The target is a PqqD family protein from an unclassified Sphingomonas.

Target sequence: MDIAPDAIIVRTSEALATEVDGEVVLIRIEDGVYFGLDQIGTEIWRRLAAPKQVSVLFEELREHFEGDSGRIEQETLAFLAELAENRLVLPA

Starting nanobody, numbered sequentially along the chain: DVQLQASGGGSVQAGGSLRLSCVASQNVFTYNLVGWYRQVPGSQRERVALIGLRLISYAGSVEGRFTISRDNAKNSIYLQMNNLKPEDSAVYYCRAIGSREYWGQGTQVTVSS

In silico complex, binder last:
């Protein structure tokens, strides 16, 4: 989990995305593995529709969600690491 | 020192169900990507199911039949396995991935036709 604030993150082109009841489901083309995102994960995923600098993502999420900004950043970094571990996002 | 203890394996007939449990000696499941892998002799370990903060995934071969869950208060994760097939026979391992990586020792699942 060493994603720098100035890093730019992009979605993989090797996954299909759809939404079911307002939540994103991803299908990784390589092996057909399904990924369900919760409401917060869906919101983060939507904000990655174009390349996004991590620090900018934090600013957007702080404006969108109420709560402790340090916790928002920690949880967002953990989620981005989850996506990267599963090859759903890449550094630009 | 953190230990993961997997249990709940056993023998069942095809179509049956089993529920696997994995208990951690410390709280390693709350902010980690955690889940289950399986292995038959002579093959690589196969990802079965993972659960993280915002993400749950399943191998395509188990989608709709297996359900992963997490109980952070009990430092535990579970795998409910329904409609089991002989192809599901393997040693099942729990895993936690974070700043460090932890593996359980495994529990044998055997499905007879």
């Amino acid at each position: 989990m060493d994603i720098a604030p100035d890093a730019i993150i992009v979605r993989t082109s090797e996954a299909l995305a759809t939404e079911v009841d307002g939540e994103v489901v991803l299908i990784r083309i390589e092996d057909g593995v399904y990924f369900g995102l919760d409401q917060i994960g869906t919101e983060i995923w939507r904000r990655l529709a174009a390349p996004k600098q991590v620090s900018v993502l934090f600013e957007e999420l702080r404006e969108h969600f109420e709560g402790d900004s340090g916790r928002i950043e920690q949880e967002t970094l953990a989620f981005l690491a989850e996506l990267a571990e599963n090859r759903l996002v890449l550094p630009a | 020192d953190v230990q993961l203890q997997a249990s709940g394996g056993g023998s069942v007939q095809a179509g049956g169900s089993l529920r696997l449990s994995c208990v951690a000696s410390q709280n390693v499941f709350t902010y980690n990507l955690v889940g289950w892998y399986r292995q038959v002799p002579g093959s690589q370990r196969e990802r079965v199911a993972l659960i993280g903060l915002r993400l749950i995934s399943y191998a395509g071969s188990v989608e709709g039949r297996f359900t992963i869950s997490r109980d952070n208060a009990k430092n535990s994760i579970y795998l409910q396995m329904n409609n089991l097939k002989p192809e599901d026979s393997a040693v099942y391992y729990c895993r936690a991935i974070g700043s460090r990586e932890y593996w359980g020792q495994g529990t044998q699942v055997t499905v007879s036709s």

All structures and outcomes here are computed predictions, not measurements, and real binding may differ.

## Round 1: positions 54 and 55

Arg54Leu+Leu55Val changes the binder's CDR2. Arg54 forms salt bridges with the target's Asp38 and Glu75, makes backbone hydrogen bonds to Asp38 and Glu82, and rests against Ile40, Gly41 and Phe79. Leu55 lies against target Phe35.

This variant is predicted to underperform the parent sequence, the best design so far, and is dropped. It has no reliable placement on the target. Leucine cannot form salt bridges, a plausible cause, though the valine may contribute.

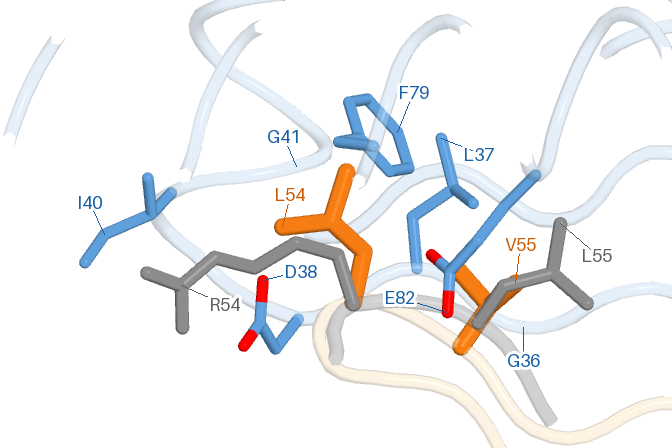
Arg54Leu+Leu55Val overlaid on the parent's pose near target Asp38, Phe79 and Glu82, with old side chains gray, new ones orange and target residues blue. Throughout, dashed lines are the polar contacts of just the one model drawn; a bond that most other predictions lack is treated as absent in the text.

## Round 2: positions 31 and 57

Tyr31Ala+Ser57Tyr replaces a CDR1 tyrosine with no consistent target contact and a CDR2 serine that touches target Phe35.

Introduced into the parent sequence, the pair produces a predicted loss in binding and is discarded. Its binding mode is uncertain. Tyrosine may be too bulky beside Phe35, or Tyr31 may support the binder's own loop.

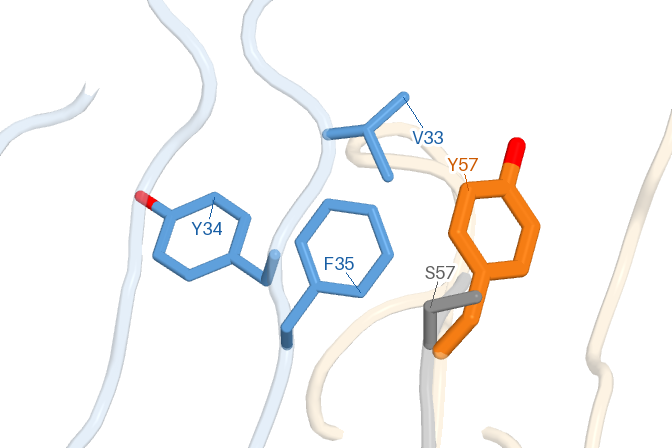
Ser57Tyr beside target Val33, Tyr34 and Phe35.

## Round 3: positions 52 and 56

In Gly52Thr+Ile56Leu, the glycine only grazes target Glu82, while the isoleucine hydrogen-bonds backbone to backbone with target Gly36.

Following these mutations, the modelled complex shows impaired binding, so the parent stays. No dependable contacts emerge. Glycine may allow a backbone shape that threonine resists, and beta-branched isoleucine suits an extended strand better than leucine does.

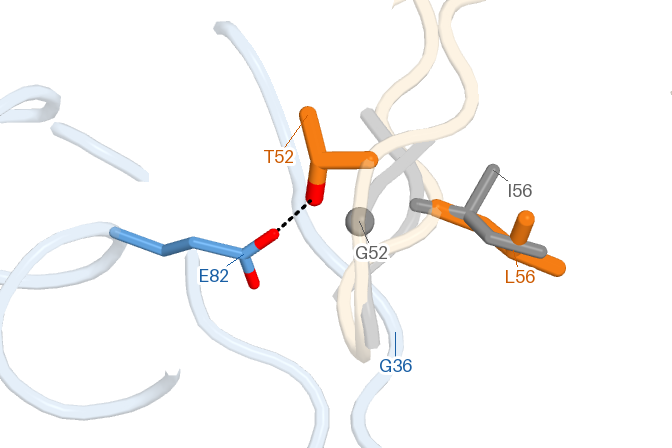
Gly52Thr+Ile56Leu near target Gly36 and Glu82.

## Round 4: positions 53 and 54

Leu53His+Arg54Asn removes the leucine that leans on target Glu75 and makes a backbone hydrogen bond to Glu82, along with the salt-bridging arginine.

The variant is expected to fall short of the parent sequence and is set aside. Its position on the target is unresolved. Asparagine is short and neutral, so it probably cannot span Asp38 and Glu75.

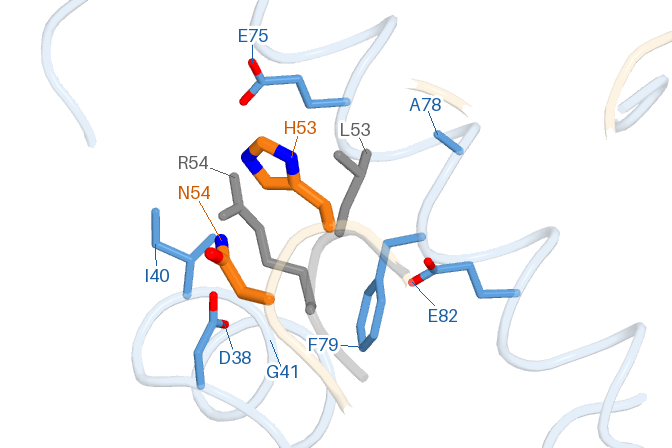
Leu53His+Arg54Asn overlaid on the parent's pose near target Asp38, Glu75 and Glu82.

## Round 5: positions 55 and 57

Leu55Asp+Ser57Ala alters two binder residues that touch target Phe35.

Were the binder to take on both, the predicted result would be a loss of binding, so neither is kept. No trustworthy complex forms in the model. Placing a charged aspartate against an aromatic ring is likely costly.

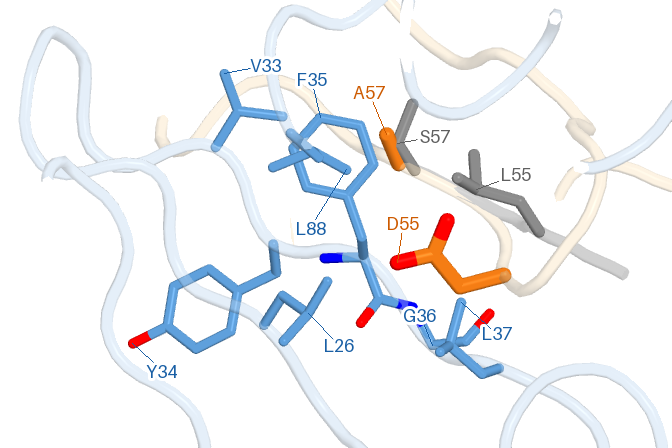
Leu55Asp+Ser57Ala overlaid on the parent's pose near target Phe35 and Leu37.

## Round 6: positions 53 and 57

Leu53Tyr+Ser57Thr replaces the leucine next to target Glu75 and Glu82 and the serine next to Phe35.

The binder bearing them is predicted to do worse than the parent sequence, which stands. Docking is again uncertain. Threonine is a modest change, so the tyrosine ring crowding the target helix is a reasonable but untested suspect.

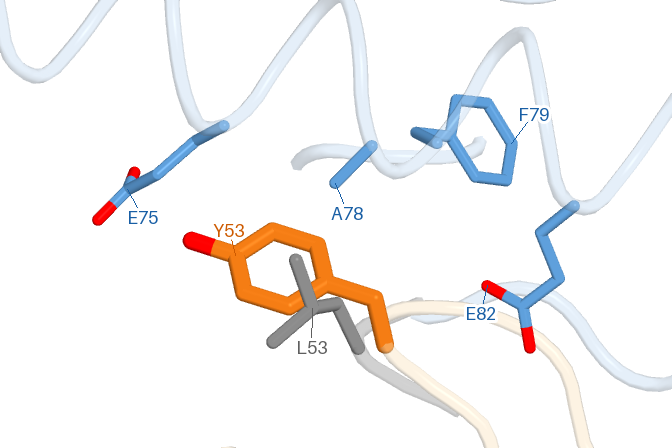
Leu53Tyr near target Glu75, Ala78, Phe79 and Glu82.

## Round 7: positions 53 and 58

Leu53Val+Tyr58Trp shortens the leucine beside target Glu75 and enlarges a tyrosine whose backbone pairs with that of target Tyr34.

Together they produce a predicted gain in binding, and this variant becomes the parent sequence. Val53 leaves Glu75 and settles against Glu82, keeping its backbone hydrogen bond. Trp58 retains the strand pairing and now lies across target Tyr34, Phe35 and Gly36. Glycine's lack of a side chain probably leaves room for the broad indole ring, though the credit cannot be divided between the mutations.

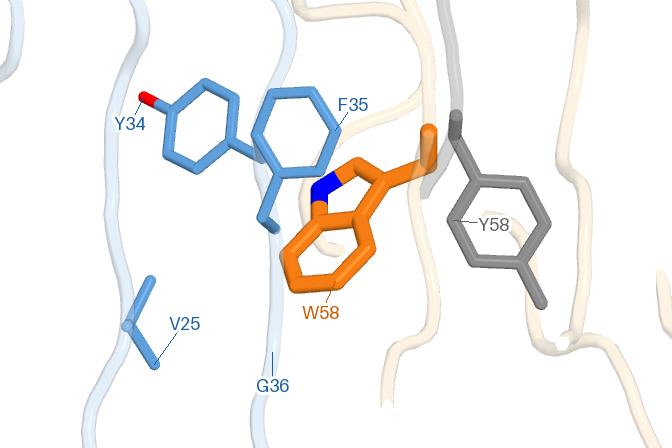
Tyr58Trp with target Val25, Tyr34, Phe35 and Gly36.

## Round 8: positions 52 and 54

Gly52Ser+Arg54Lys changes the glycine at the edge of target Glu82 and the arginine bridging Asp38 and Glu75.

The complex then shows severely impaired binding in the prediction, and the pair is rejected. No clear orientation remains. Lysine keeps the charge but lacks the flat guanidinium group that can hydrogen-bond in several directions. Losing the glycine could also matter.

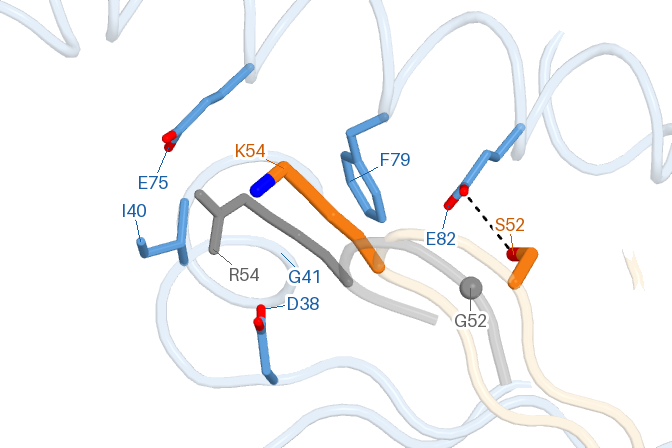
Gly52Ser+Arg54Lys near target Asp38, Glu75, Phe79 and Glu82.

## Round 9: positions 54 and 55

Arg54Lys+Leu55Val swaps the same arginine and trims Leu55, which in this parent touches both Phe35 and Leu37 of the target.

The variant is expected to fall far short of the parent sequence and goes no further. It cannot be placed with confidence. Lysine has now lost with two different partners, hinting that positive charge alone is insufficient.

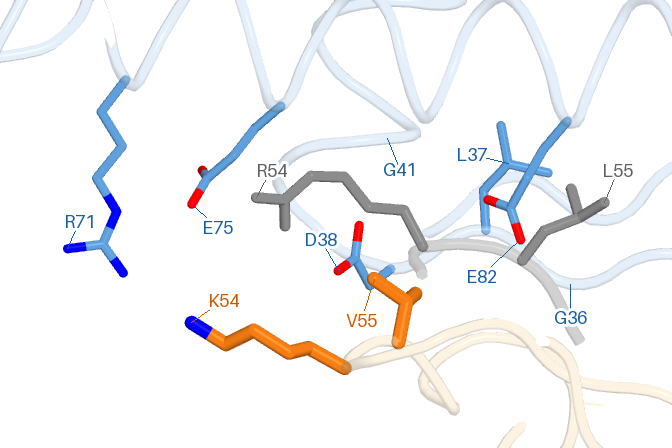
Arg54Lys+Leu55Val overlaid on the parent's pose near target Leu37, Asp38 and Glu75.

## Round 10: positions 53 and 54

Val53Leu+Arg54Gly restores leucine where valine touches target Glu82 and removes the side chain linking Asp38 and Glu75.

Adopting both would bring a large predicted loss of binding, so the parent is unchanged. The model finds no convincing fit. Leu53 was compatible with the starting interface, making the missing arginine the likelier cause.

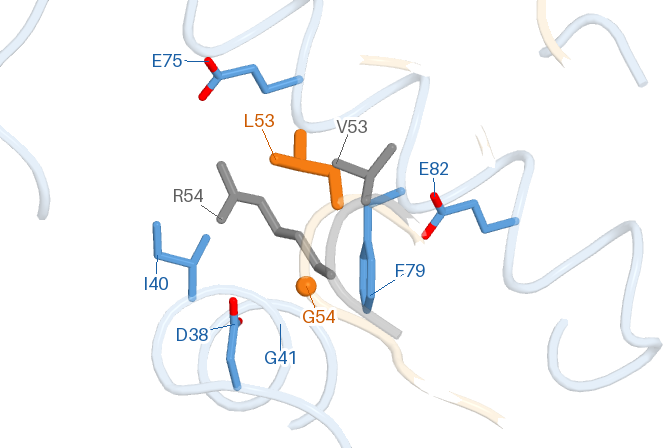
Val53Leu+Arg54Gly near target Asp38, Ile40, Glu75 and Phe79.

## Round 11: positions 55 and 57

Leu55Phe+Ser57Asn enlarges the leucine against target Phe35 and Leu37 and the serine against Phe35.

This binder is predicted to underperform the parent sequence badly and is dropped. Its contacts cannot be assigned. A rigid ring may not fit where leucine does, and a polar amide offers Phe35 little.

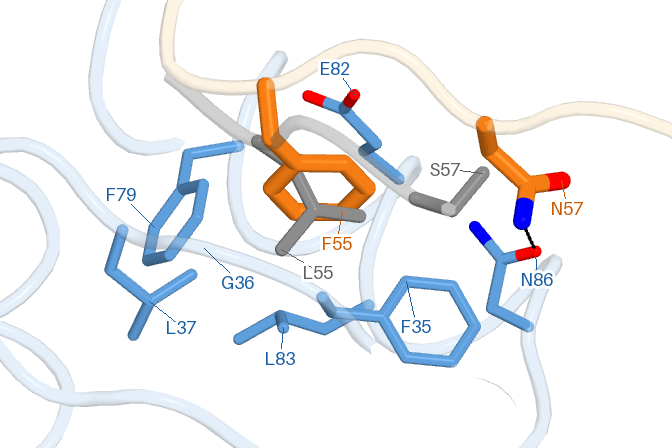
Leu55Phe+Ser57Asn near target Phe35, Leu37, Phe79 and Leu83.

## Round 12: positions 52 and 56

Gly52His+Ile56Thr replaces the glycine skimming target Glu82 and the isoleucine paired with Gly36.

In the parent sequence, they produce a steep predicted loss in binding and are not retained. The docking is unreliable. Threonine keeps beta-branching, so the cost may lie in its polarity or in forcing histidine into a glycine's space.

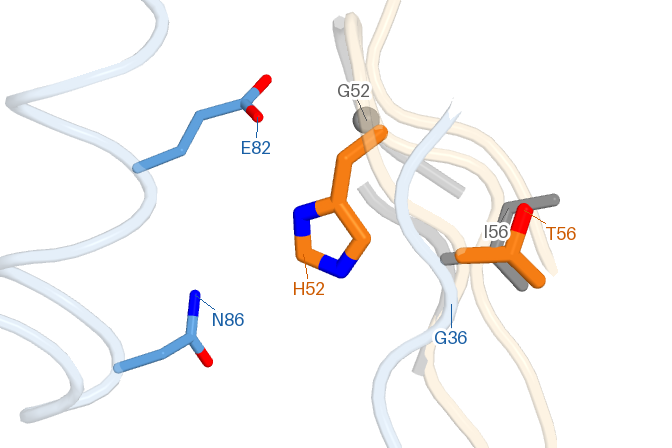
Gly52His+Ile56Thr near target Gly36, Glu82 and Asn86.

## Round 13: positions 54 and 56

Arg54Lys+Ile56Ala alters the residues whose backbones bond to target Asp38 and Gly36, the first of which also supplies the salt bridges.

Modelled binding is greatly impaired afterward, and the parent stays. No well-defined complex results. Besides lysine's apparent shortcomings, alanine's weak preference for strands may loosen the pairing.

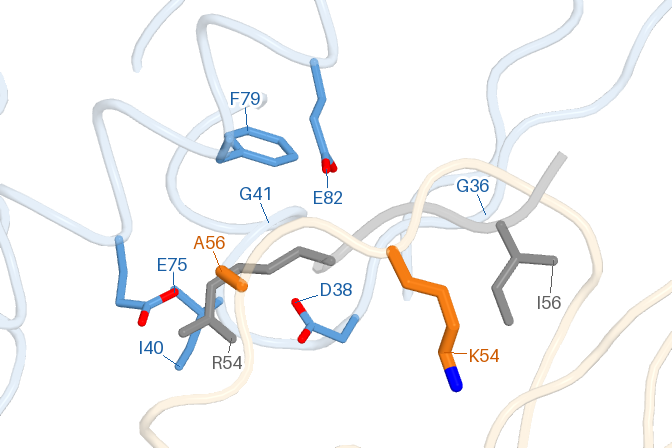
Arg54Lys+Ile56Ala near target Gly36, Asp38 and Glu75.

## Round 14: positions 56 and 57

Ile56Leu+Ser57Arg changes the isoleucine opposite target Gly36 and the serine touching Phe35.

The variant is expected to trail the parent sequence by a wide margin and is discarded. Where it sits is unclear. Arginine would bring a long, charged side chain to a nonpolar contact, and leucine may again suit the strand poorly.

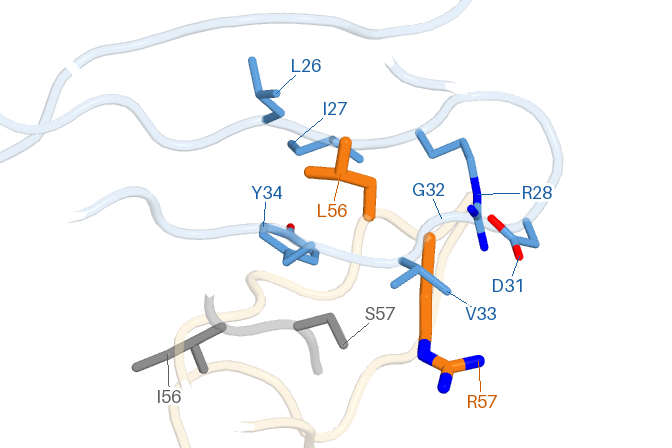
Ile56Leu+Ser57Arg overlaid on the parent's pose near target Arg28, Val33 and Tyr34.

## Round 15: positions 52 and 55

Gly52Pro+Leu55Pro replaces the glycine near target Glu82 and the leucine against Phe35 and Leu37.

Were the binder to carry both, predicted binding would drop sharply, so neither is kept. No credible arrangement is found. Proline restricts the backbone and lacks an amide hydrogen, which probably distorts a segment that binds through its main chain.

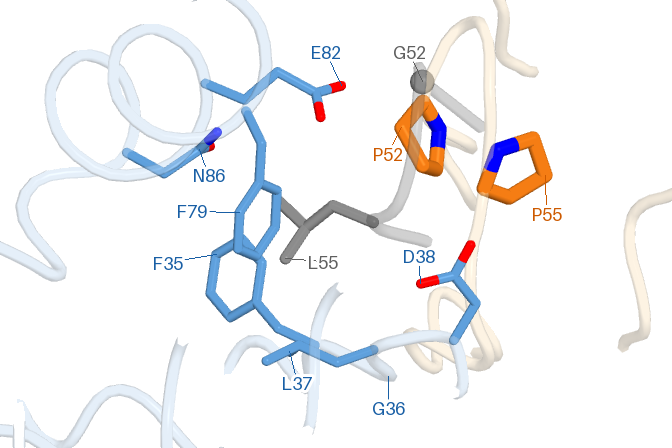
Gly52Pro+Leu55Pro overlaid on the parent's pose near target Phe35, Leu37 and Glu82.

## Round 16: positions 53 and 57

Val53Leu+Ser57Ile lengthens the valine that touches and hydrogen-bonds to target Glu82, and replaces the serine against Phe35.

The binder bearing them is predicted to outperform the parent sequence by a wide margin and takes its place. Leu53 returns to Glu75, and both it and Arg54 lose their backbone hydrogen bonds to Glu82. Ile57 touches Phe35 as serine did, so the contacts alone do not explain the gain. A nonpolar, strand-favoring side chain plausibly covers the ring better and steadies the pairing, but its effect is not isolated.

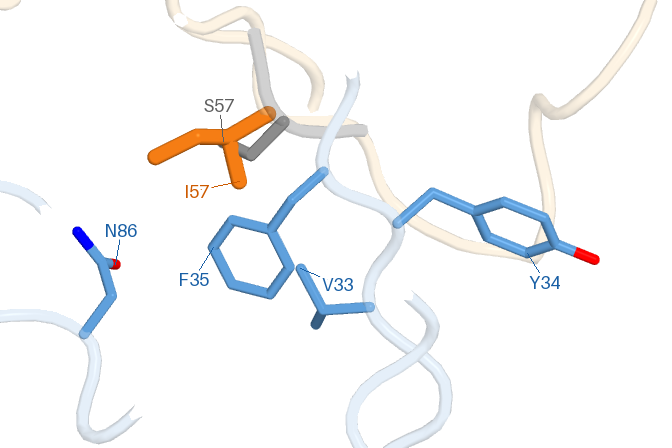
Ser57Ile with target Val33, Tyr34, Phe35 and Asn86.

## Round 17: positions 52 and 56

Gly52Lys+Ile56Glu puts charges in place of the glycine bordering target Glu82 and the isoleucine bonded to Gly36.

Introduced into the parent sequence, they produce a large predicted loss in binding and are rejected. No firm placement survives. Although lysine could in principle pair with Glu82, the segment seems to need its glycine, its isoleucine or both.

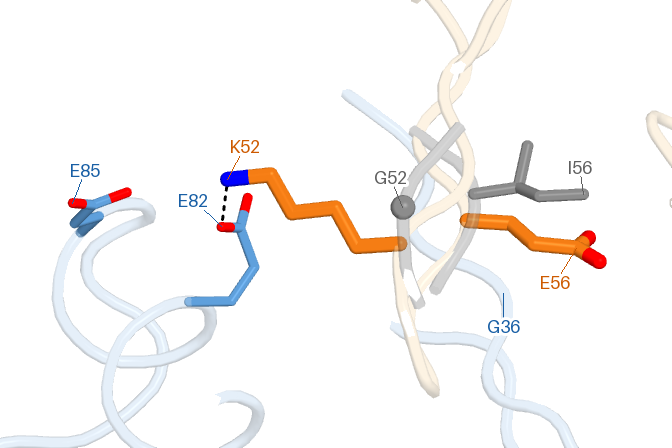
Gly52Lys+Ile56Glu near target Gly36, Glu82 and Glu85.

## Round 18: positions 32 and 34

Asn32Arg+Val34Leu changes two of the binder's CDR1 residues, neither in steady contact with the target.

Following these mutations, the complex shows improved predicted binding, and both are carried forward. Arg32 forms a salt bridge with target Glu82, Leu34 still makes no lasting contact, and Arg54 no longer touches target Gly41. The added charge pair on this acidic helix is the likeliest explanation, although Leu34 could help within the binder.

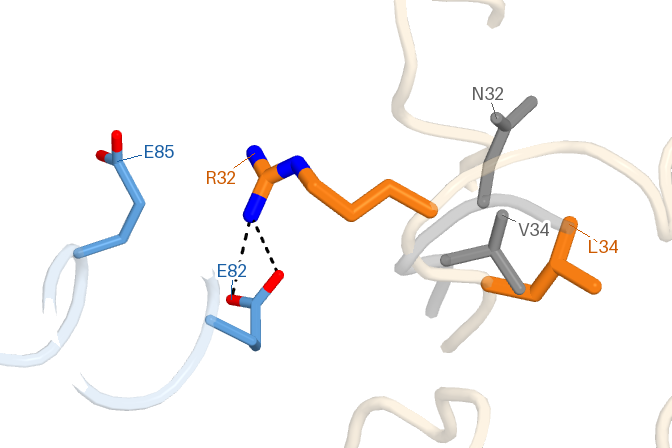
Asn32Arg+Val34Leu near target Glu82 and Glu85.

## Round 19: positions 53 and 57

Leu53Ile+Ile57Phe replaces the leucine on target Glu75 and the isoleucine on Phe35.

The variant is expected to fall far short of the parent sequence and is dropped. Ile53 moves to target Ala78 and Glu82, and Phe57 touches Phe35 and Asn86. Ile53 and Arg54 make backbone hydrogen bonds to Glu82, while Leu55 gains Leu37 and Phe79. These extra contacts do not account for the loss; perhaps the ring at 57 or the branching at 53 shifts the loop into a less favorable position.

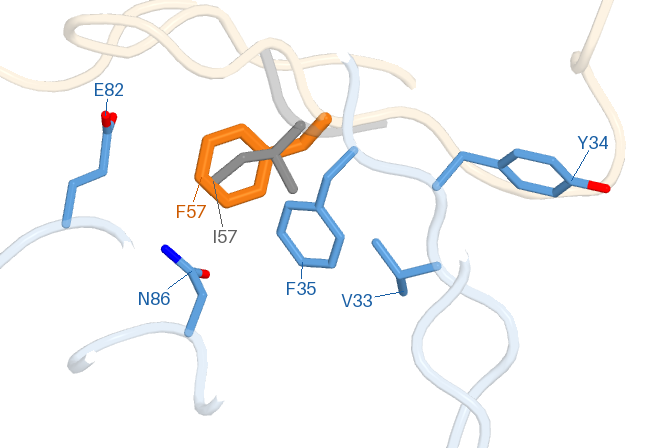
Ile57Phe with target Tyr34, Phe35, Glu82 and Asn86.

## What the predictions favor

The best design comes from round 18. It carries Asn32Arg+Val34Leu+Ser57Ile+Tyr58Trp, has a confidently modelled interface, and is predicted to bind far better than the start.

Final sequence: DVQLQASGGGSVQAGGSLRLSCVASQNVFTYRLLGWYRQVPGSQRERVALIGLRLIIWAGSVEGRFTISRDNAKNSIYLQMNNLKPEDSAVYYCRAIGSREYWGQGTQVTVSS

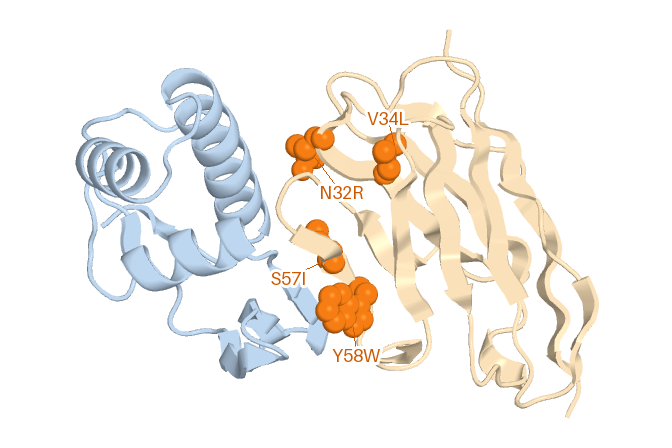
The final complex, with the target pale blue, the binder pale orange and side chains differing from the start as orange spheres.

The predictions favor an extended CDR2 whose residues 54, 56 and 58 pair backbone to backbone with target Asp38, Gly36 and Tyr34. Position 54 appears to need arginine, which bridges Asp38 and Glu75 while resting on Ile40 and Phe79. Beside it, the best design has isoleucine at 57 against Phe35, and tryptophan at 58 across Val25, Tyr34, Phe35 and Gly36.

On the target's acidic helix, the favored arrangement is Leu53 against Glu75 and an Arg32 salt bridge to Glu82, which binder Leu33 and Leu55 also touch. In the framework, Glu63 contacts target Tyr34, and Arg47 sits near the like-charged target Arg28, a possible repulsion left untested.

The models argue against replacing Gly52, Arg54, Leu55 or Ile56, even conservatively, and against aromatic residues at 53 or aromatic or charged ones at 57. Since mutations always came in pairs, each individual preference remains an inference. Extra contacts alone are a poor guide: the predictions favor keeping the strand pairing and its arginine intact, then adding well-fitted nonpolar surface and complementary charge around them.